Side-chain replacements in a minibinder against exodeoxyribonuclease 7 small subunit

The target is the exodeoxyribonuclease 7 small subunit from Burkholderiales.

Target sequence: MPKAPSPSSPPASEPGTPPLPANYEEAMRELEQLVVQLESGELPLEQLLAAYQRGAELLQFCNGRLEAVESQIKVLDEGMLKPWTPE

Starting binder: HLRREIRRRFGAEVAERLIAFHRNPTSDPAEVSFIERQAEPKLARFAAMFERGEVSREFFRFVLSVLRGLLRVQARRLERAFRRALGLSR

Backbone model:
Amino acid sequence: MPKAPSPSSPPASEPGTPPLPANYEEAMRELEQLVVQLESGELPLEQLLAAYQRGAELLQFCNGRLEAVESQIKVLDEGMLKPWTPE
Amino acid sequence: HLRREIRRRFGAEVAERLIAFHRNPTSDPAEVSFIERQAEPKLARFAAMFERGEVSREFFRFVLSVLRGLLRVQARRLERAFRRALGLSR
């Protein structure tokens, strides 16, 4: 029985391992692809739910990254007591 | 000062598109992709520059504001596309 290796999908597309993106940039790129796929209307119902859930997960990830960066700015503001005033 | 700094860091044409998006975010996929490629890859770099005092607080906050606008646009697109695919357009 011949082994028919298809380069169609990597085996990492298993539903048991939803890897978070390595960084904000990868998350946004994946999110845009999901939005385009959903907008195409070509996804079967089963994949619609997975795509939406993944998209929501990526949005939460990106929001968390931006919040972390903004908190860093706020800490720098409060930790940097400005010795000069405009007066 | 802020507009001049944006133009210095991104160039005049890119700066005008970023400023326009900041004021009135668009859902046009081509513009969304363009804005994303301009601001996103530089977030960590600009954060490091901000910590070193090389960019202003207002500039860095502008970049974050653009990225927040992108996230809002993508969230609306995701929700809308999902509802349409399910036939929930009411």
């Amino acid at each position: 029985m011949p082994k028919a290796p298809s380069p169609s999908s990597p085996p990492a597309s298993e539903p048991g391992t939803p890897p978070l993106p390595a960084n904000y940039e990868e998350a946004m790129r994946e999110l845009e692809q999901l939005v385009v796929q959903l907008e195409s209307g070509e996804l079967p119902l089963e994949q619609l739910l997975a795509a939406y859930q993944r998209g929501a997960e990526l949005l939460q990830f990106c929001n968390g990254r931006l919040e972390a960066v903004e908190s860093q700015i706020k800490v720098l503001d409060e930790g940097m007591l400005k010795p000069w005033t405009p007066e | 000062h802020l507009r001049r700094e944006i133009r210095r860091r991104f160039g005049a044409e890119v700066a005008e598109r970023l400023i326009a998006f900041h004021r009135n975010p668009t859902s046009d996929p081509a513009e969304v992709s363009f804005i994303e490629r301009q601001a996103e890859p530089k977030l960590a770099r600009f954060a490091a520059m901000f910590e070193r005092g090389e960019v202003s607080r207002e500039f860095f906050r502008f970049v974050l504001s653009v990225l927040r606008g992108l996230l809002r646009v993508q969230a609306r697109r995701l929700e809308r596309a999902f509802r349409r695919a399910l036939g929930l357009s009411r």

Each target-binder complex here is a computer model, and each binding outcome is a prediction drawn from it, not a measurement.

1. With R77L, the binder is predicted to bind about as well as the start, which remains the working design. Arg77, on binder helix 4, lies against target Val35 and forms a salt bridge with target Glu39. Leucine cannot pair with that charge and only grazes the valine, so neither contact appears essential.

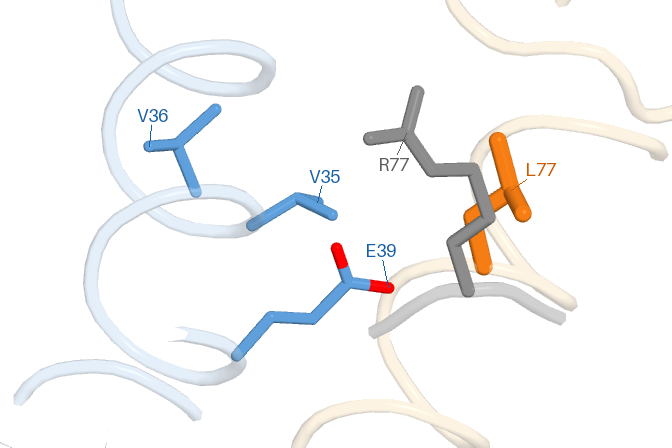
R77L beside target Val35, Val36 and Glu39, with the old side chain in gray, the new one in orange and target residues in blue. These views use one predicted model apiece and draw its polar contacts as dashes; the discussion ignores those that don't recur across predictions.

2. The combination E40N/R57D/R68N/L78F leaves predicted binding about level and is not kept. On helix 4, Phe78 retains the leucine's contacts with target Val35, Leu38, Tyr52 and Gly55 and adds Leu34 and Leu59, while binder Leu71 and Phe82 lose some packing. Asp57 turns a salt bridge with target Asp77 into a meeting of like charges, and Asn68 exchanges the bridge to target Glu70 for a hydrogen bond. On helix 3, Asn40 still touches target Met28. Gains and losses may cancel, or each may be small.

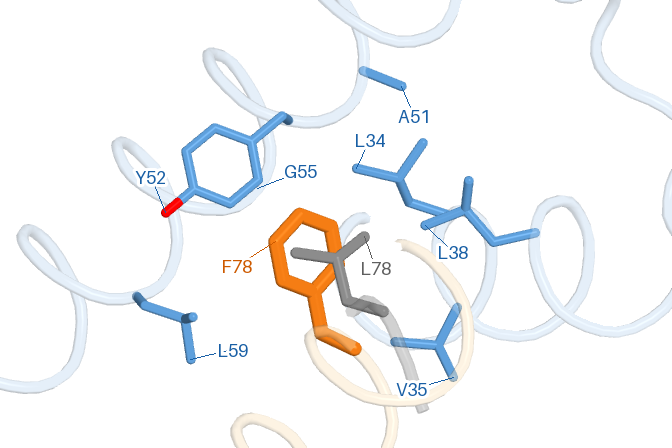
L78F among target Leu34, Val35, Leu38, Ala51, Tyr52, Gly55 and Leu59.

3. E51Y/L71W/L78H/F82L is predicted to bind far worse and is set aside. Each of the first three replacements makes a hydrogen bond, respectively to target Gln72 and the backbones of target Leu59 and Tyr52. However, binder His78 gives up target Val35 and Leu38, binder Trp71 leaves target Met28, and binder Leu82 falls short of target Leu49. The new bonds probably cannot repay the disturbed nonpolar packing, though no single replacement can be blamed.

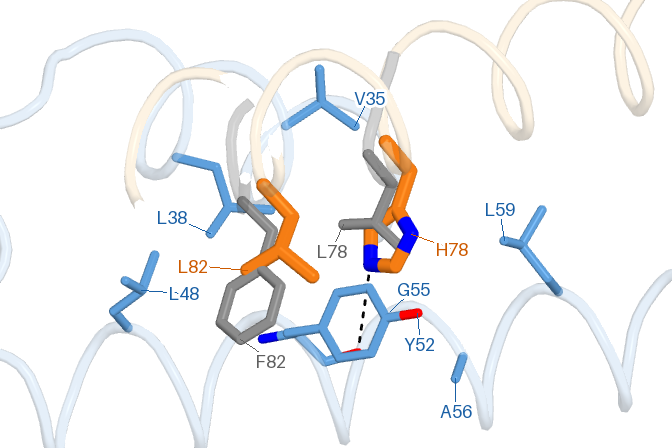
L78H and F82L with target Val35, Leu38, Leu48, Tyr52, Gly55, Ala56 and Leu59.

4. E51N makes no appreciable difference to predicted binding, and the working design stands. At this helix 3 position, glutamate and asparagine both merely brush target Leu76, so there seems little to gain or lose by removing the charge.

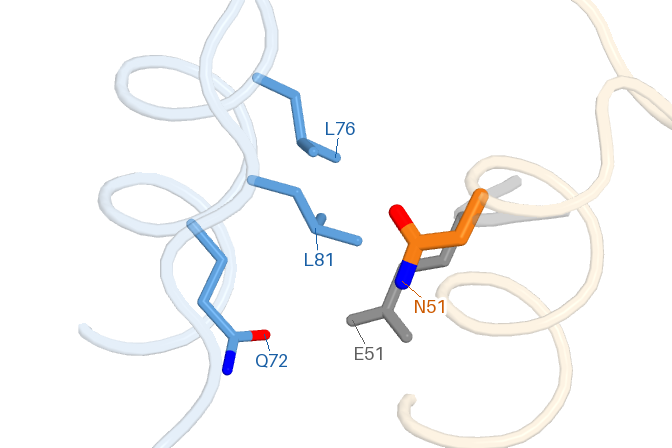
E51N near target Gln72, Leu76 and Leu81.

5. A binder carrying P29Y/F60W/R68Y/A81Y is predicted to bind much worse and is dropped. Binder Tyr29, on helix 3, newly reaches target Glu32 and Val36, while Trp60 keeps the phenylalanine's partners, target Val69 and Ile73. Binder Tyr68 trades the salt bridge to target Glu70 for a hydrogen bond and touches target Leu66. Binder Tyr81 adds target Val35 and a hydrogen bond to target Glu39. These contacts do not explain the decline; four bulky rings may simply be hard to accommodate together.

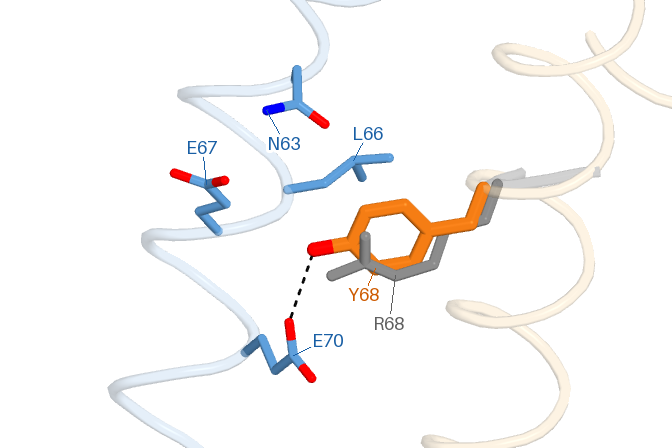
R68Y with target Asn63, Leu66, Glu67 and Glu70.

6. With L67N, the binder is predicted to bind better, and this becomes the working design. Leu67, on binder helix 4, rests against target Tyr24 and Leu66. Asparagine is of similar length and keeps both contacts, while its amide adds a hydrogen bond to the tyrosine. Since the replacement is made alone, the gain belongs to it, and the likely reason is that it supplies a polar partner without sacrificing packing.

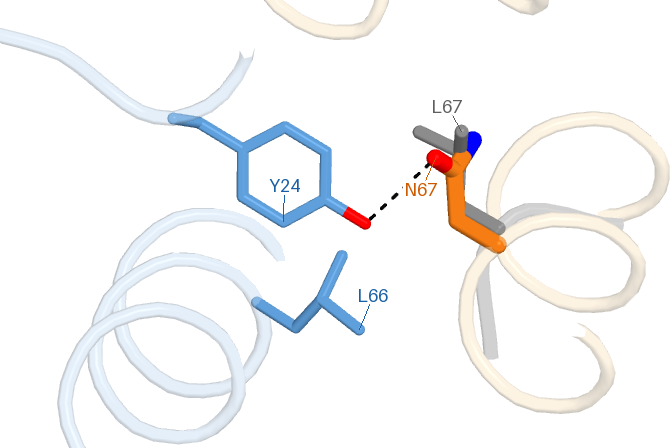
L67N beside target Tyr24 and Leu66.

7. Q74Y is predicted to bind much like the working design and is not adopted. Gln74, on binder helix 4, touches target Leu31, and the tyrosine ring extends that contact to target Met28 and Glu32. Elsewhere, binder Glu79 loses a hydrogen bond to target Tyr52. The wider footprint brings no net benefit in this setting.

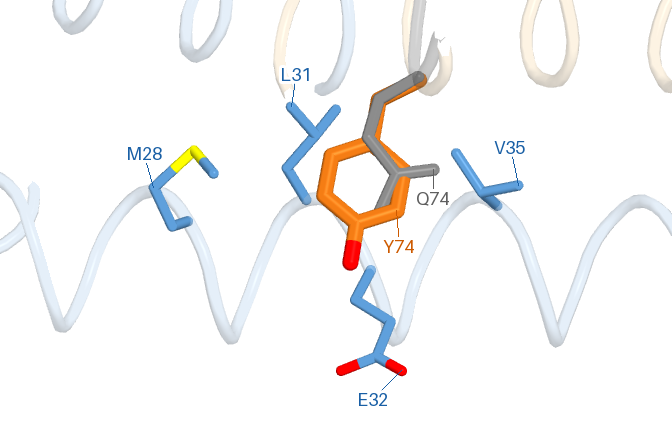
Q74Y with target Met28, Leu31, Glu32 and Val35.

8. After I19V, predicted binding is essentially unchanged, so isoleucine stays. Neither side chain at this helix 2 position makes lasting contact with the target. Binder Leu43 slips away from target Val69 in the model, with no evident cost.

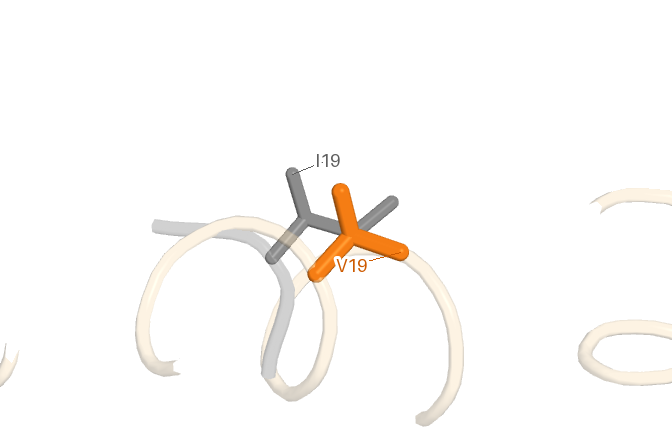
I19V, with no target residue near enough to be drawn.

9. Q74L comes out about even in predicted binding and is not retained. Leucine keeps the glutamine's contact with target Leu31 and adds target Glu32, while binder Glu36 gains a hydrogen bond to the backbone of target Arg29. Taken with round 7, this suggests that position 74 accepts polar, aliphatic and aromatic side chains.

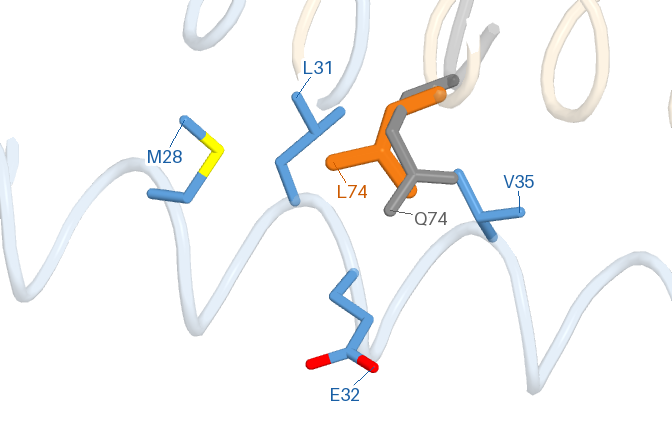
Q74L with target Met28, Leu31, Glu32 and Val35.

10. The charge reversal R68D is predicted to bind about equally well, leaving the working design as it is. Binder Arg68 lies along target Leu66 and pairs with target Glu70. Aspartate loses the salt bridge and hardly reaches the leucine, and binder Leu43 again parts from target Val69. As in round 2, the bridge looks dispensable, perhaps because water competes well for these charges.

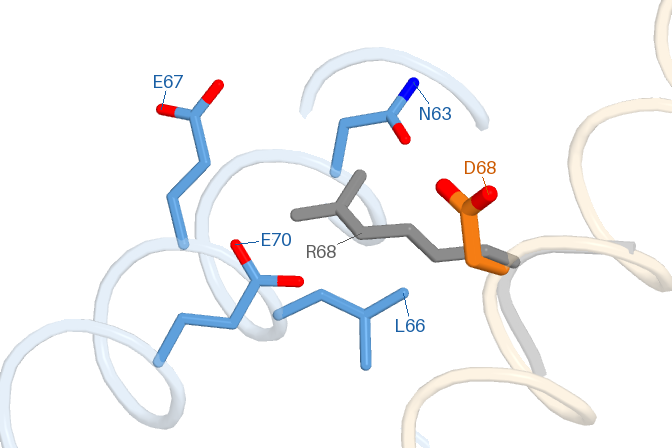
R68D near target Asn63, Leu66, Glu67 and Glu70.

11. E51D neither helps nor harms predicted binding and is left behind. In the working design, Glu51 rests on target Leu76, whereas the shorter aspartate has no stable partner. Binder Ser33 gains a hydrogen bond to target Glu32, while binder Leu43, Arg68 and Glu79 each lose a contact. In line with round 4, the glutamate appears to contribute little.

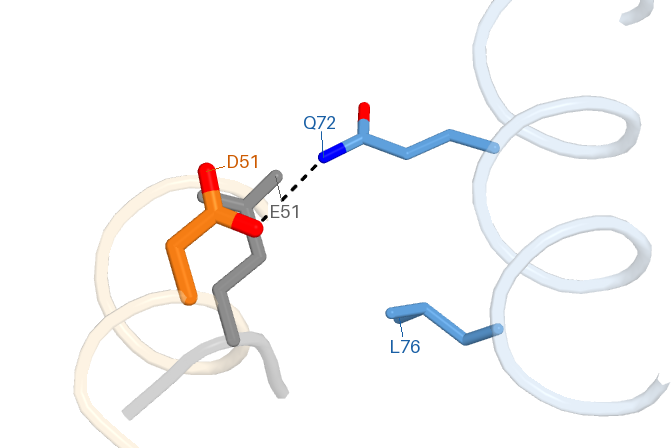
E51D near target Gln72 and Leu76.

12. For F60Y/L70R/R77M/L86A, the prediction is roughly equal binding, and none of the set is carried forward. Binder Tyr60 still covers target Val69 and Ile73, and binder Arg70 still meets target Met28, plausibly through its aliphatic stem. Binder Met77 keeps target Val35 without the salt bridge, echoing round 1, and binder position 86 only skims the target before and after. Some neighboring contacts shift, but the replaced residues largely preserve their packing, which may explain the tolerance.

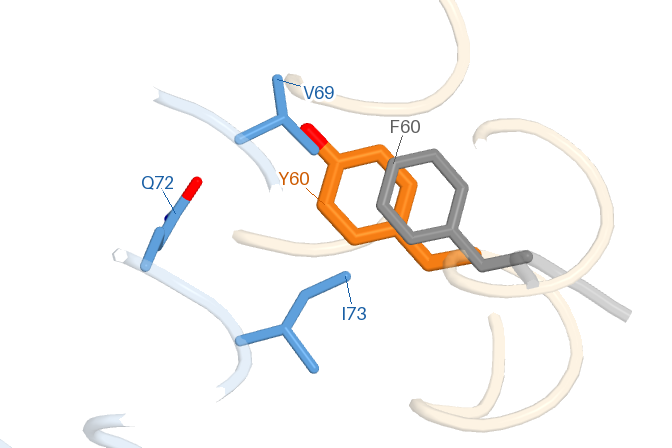
F60Y with target Val69, Gln72 and Ile73.

13. E40S/K42L/L64F/A81K is predicted to bind worse, so the working design holds. On helix 3, Ser40 settles against target Tyr24 and Met28, while Leu42 loses the lysine's faint touch on target Glu25. On helix 4, Phe64 spreads from target Glu70 to Leu66 and Val69, and Lys81 keeps the alanine's partners, target Leu38 and Glu39. Binder Glu79 loses its hydrogen bond, but that also happens in neutral rounds. The contacts offer no clear cause, although both this round and round 5 enlarge binder Ala81.

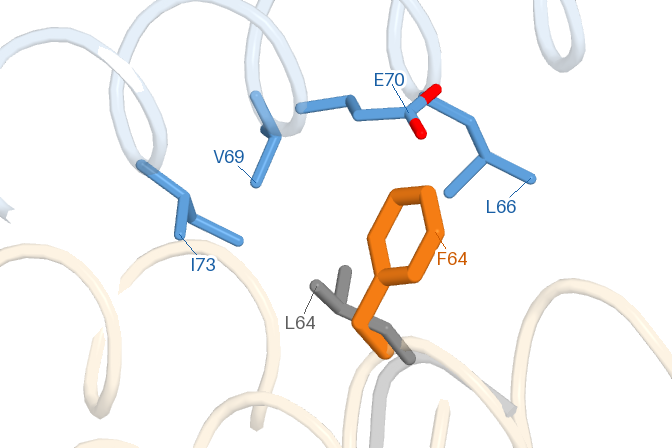
L64F with target Leu66, Val69, Glu70 and Ile73.

14. With R57F/F60K/L64R/R68H, predicted binding is far worse, and the set is discarded. Binder Phe57 touches target Ile73, Asp77 and Trp84, but the salt bridges from positions 57 and 68 disappear as binder Arg64 forms one with target Glu70. Binder Lys60 loses target Val69, and binder Phe50 loses target Ile73. Since earlier rounds remove the old bridges harmlessly, the likelier problem is placing charges at 60 and 64 beside a nonpolar patch.

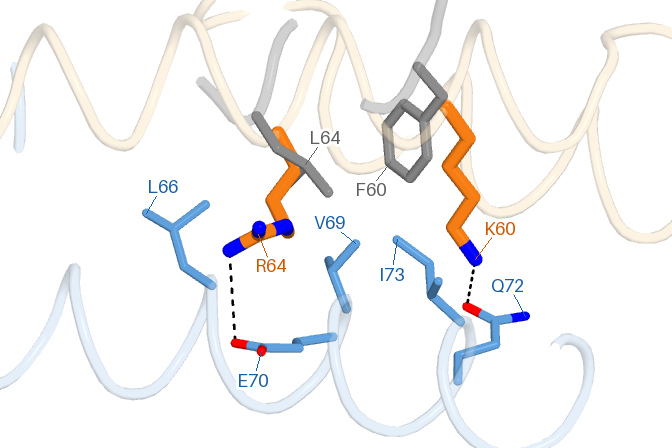
L64R and F60K with target Leu66, Val69, Glu70, Gln72 and Ile73.

15. The variant L71V/A75F/F82D/L86I is predicted to bind worse and goes no further. Binder Val71 keeps target Met28 and Leu66 but no longer reaches Cys62 and Asn63. Binder Asp82 retains only target Tyr52, abandoning Leu48 and Leu49. Binder Phe75 meets target Leu59 just as alanine does, and Ile86 has no lasting contact. Shortening one hydrophobic side chain and charging another plausibly weakens the helix 4 face, though the effects cannot be separated.

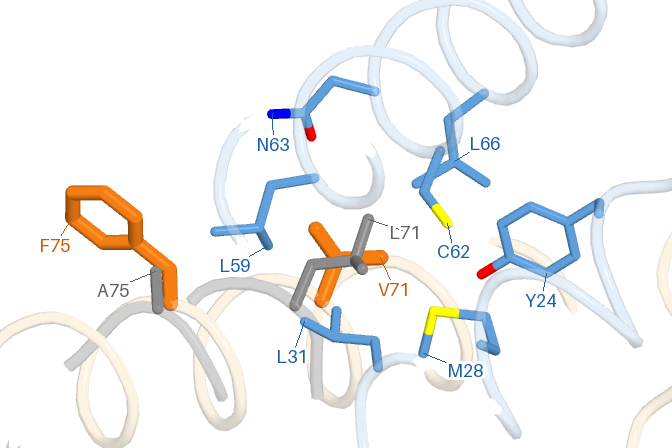
L71V and A75F among target Tyr24, Met28, Leu31, Leu59, Cys62, Asn63 and Leu66.

16. F59L/F60L/Q74Y/A85R is predicted to bind better, and all four replacements enter the working design. Near the end of helix 4, Arg85 keeps the alanine's contact with target Leu48 and reaches a target loop, touching its Gly41 and hydrogen bonding to the backbone of its Leu43. Binder Tyr74 spans target Met28, Leu31 and Glu32, binder Leu60 maintains target Val69 and Ile73, and binder position 59 stays off the interface. Binder Ala47 and Glu51 also gain contacts with target Gln72. The loop contact is an appealing explanation, particularly as Q74Y alone is neutral in round 7, but no round isolates it.

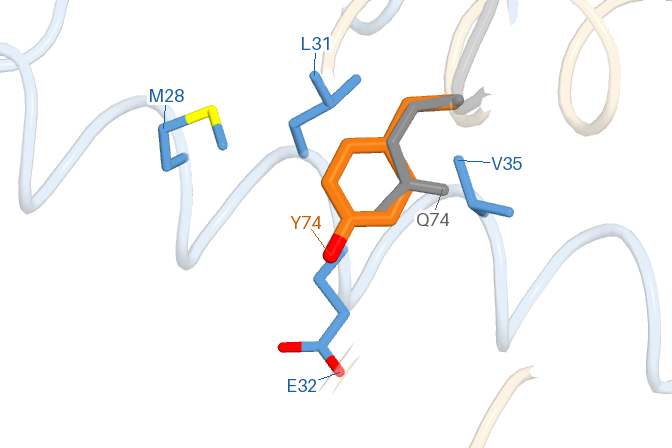
Q74Y beside target Met28, Leu31, Glu32 and Val35.

17. Against this working design, V32P/A47R/F50Q/Y74Q is predicted to bind far worse and is not kept. On helix 3, Phe50 covers target Ile73 and Leu76, whereas glutamine scarcely reaches the latter. Binder Arg47 engages target Gln72 but leaves Val69, and binder Gln74 hydrogen bonds to target Glu32 but leaves Met28. Binder position 32 has no steady contact either way, yet proline could distort helix 3, whose Glu40 also loses its packing. Lost hydrophobic cover and a disturbed helix are both plausible causes.

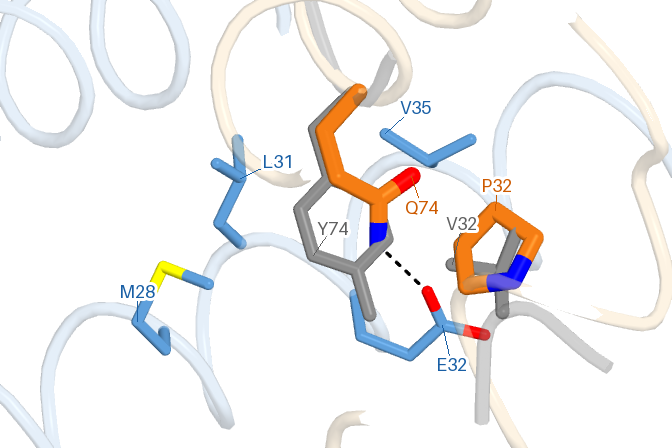
Y74Q and V32P, with target Met28, Leu31, Glu32 and Val35.

18. Much worse binding is predicted for E40Y/L60Y/L71I/F82R, and the working design is unchanged. Binder Tyr40 loses the glutamate's contacts with target Tyr24, Glu25 and Met28. Binder Ile71 gains target Tyr24 but loses Leu59 and Asn63, and binder Arg82 lets go of target Leu48 and Leu49. Tyr60 keeps the same partners and is tolerated in round 12, so suspicion falls mainly on the other three replacements.

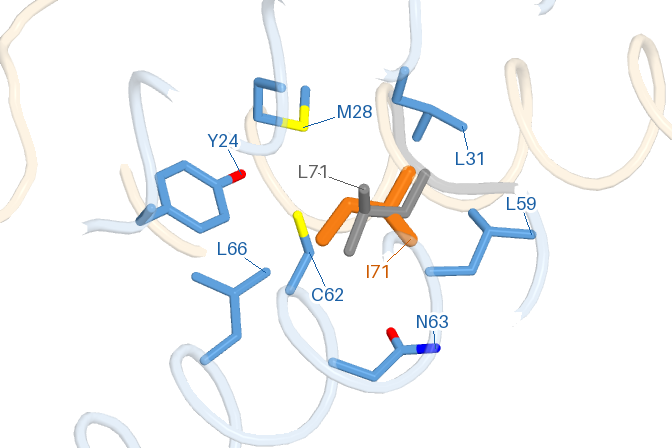
L71I among target Tyr24, Met28, Leu31, Leu59, Cys62, Asn63 and Leu66.

19. With E36A/L43R/A47L/F82E, the binder is predicted to bind worse, and the set is declined. On helix 3, Ala36 removes a like charge near target Glu32 but loses Met28, Arg43 keeps target Tyr24 but loses Leu66 and Val69, and Leu47 lacks the backbone hydrogen bond to target Gln72. Binder Glu82, like aspartate and arginine before it, holds only target Tyr52. Reduced nonpolar packing on both helices is the probable cost.

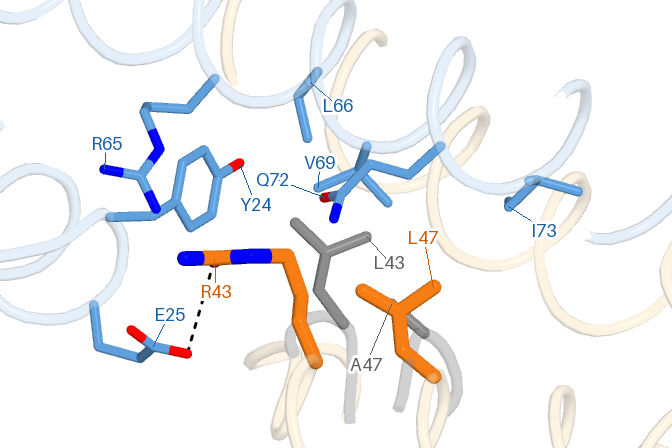
L43R and A47L with target Tyr24, Glu25, Arg65, Leu66, Val69, Gln72 and Ile73.

The best design overall is that of round 16, which carries F59L/F60L/L67N/Q74Y/A85R. It is predicted to bind far better than the start, and its interface is modeled with confidence.

Final binder: HLRREIRRRFGAEVAERLIAFHRNPTSDPAEVSFIERQAEPKLARFAAMFERGEVSRELLRFVLSVNRGLLRVYARRLERAFRRRLGLSR

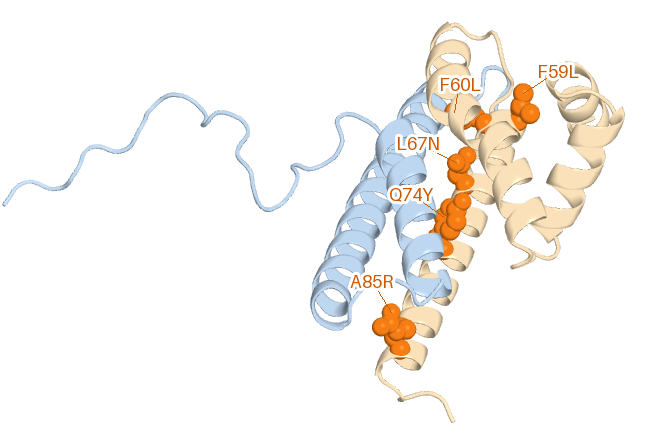
The whole final complex, with the target in pale blue, the binder in pale orange and side chains that differ from the start as orange spheres.

For this target, the predictions favor a hydrophobic stripe along binder helix 4. Leu71 sits among target Met28, Leu59, Cys62 and Leu66; leucine, or possibly phenylalanine, at 78 meets target Val35, Leu38 and Tyr52; and Phe82 covers target Leu48, Leu49 and Tyr52. Position 60 suits leucine, phenylalanine or tyrosine against target Val69 and Ile73. From helix 3, binder Leu43, Ala47 and Phe50 extend this nonpolar surface. These preferences are largely inferred from combined replacements.

Polar groups are favored where they add a hydrogen bond while preserving packing. Binder Asn67 against target Tyr24 is the clearest case, while Arg85 at the target loop and Tyr74 are favored as parts of a set. The salt bridges from binder positions 57, 68 and 77 appear optional. The predictions argue against combinations that put charged or strongly polar side chains at binder positions 43, 50, 60, 78 or 82, reshape Leu71, or add bulk at 64 or 81, even when they bring new contacts.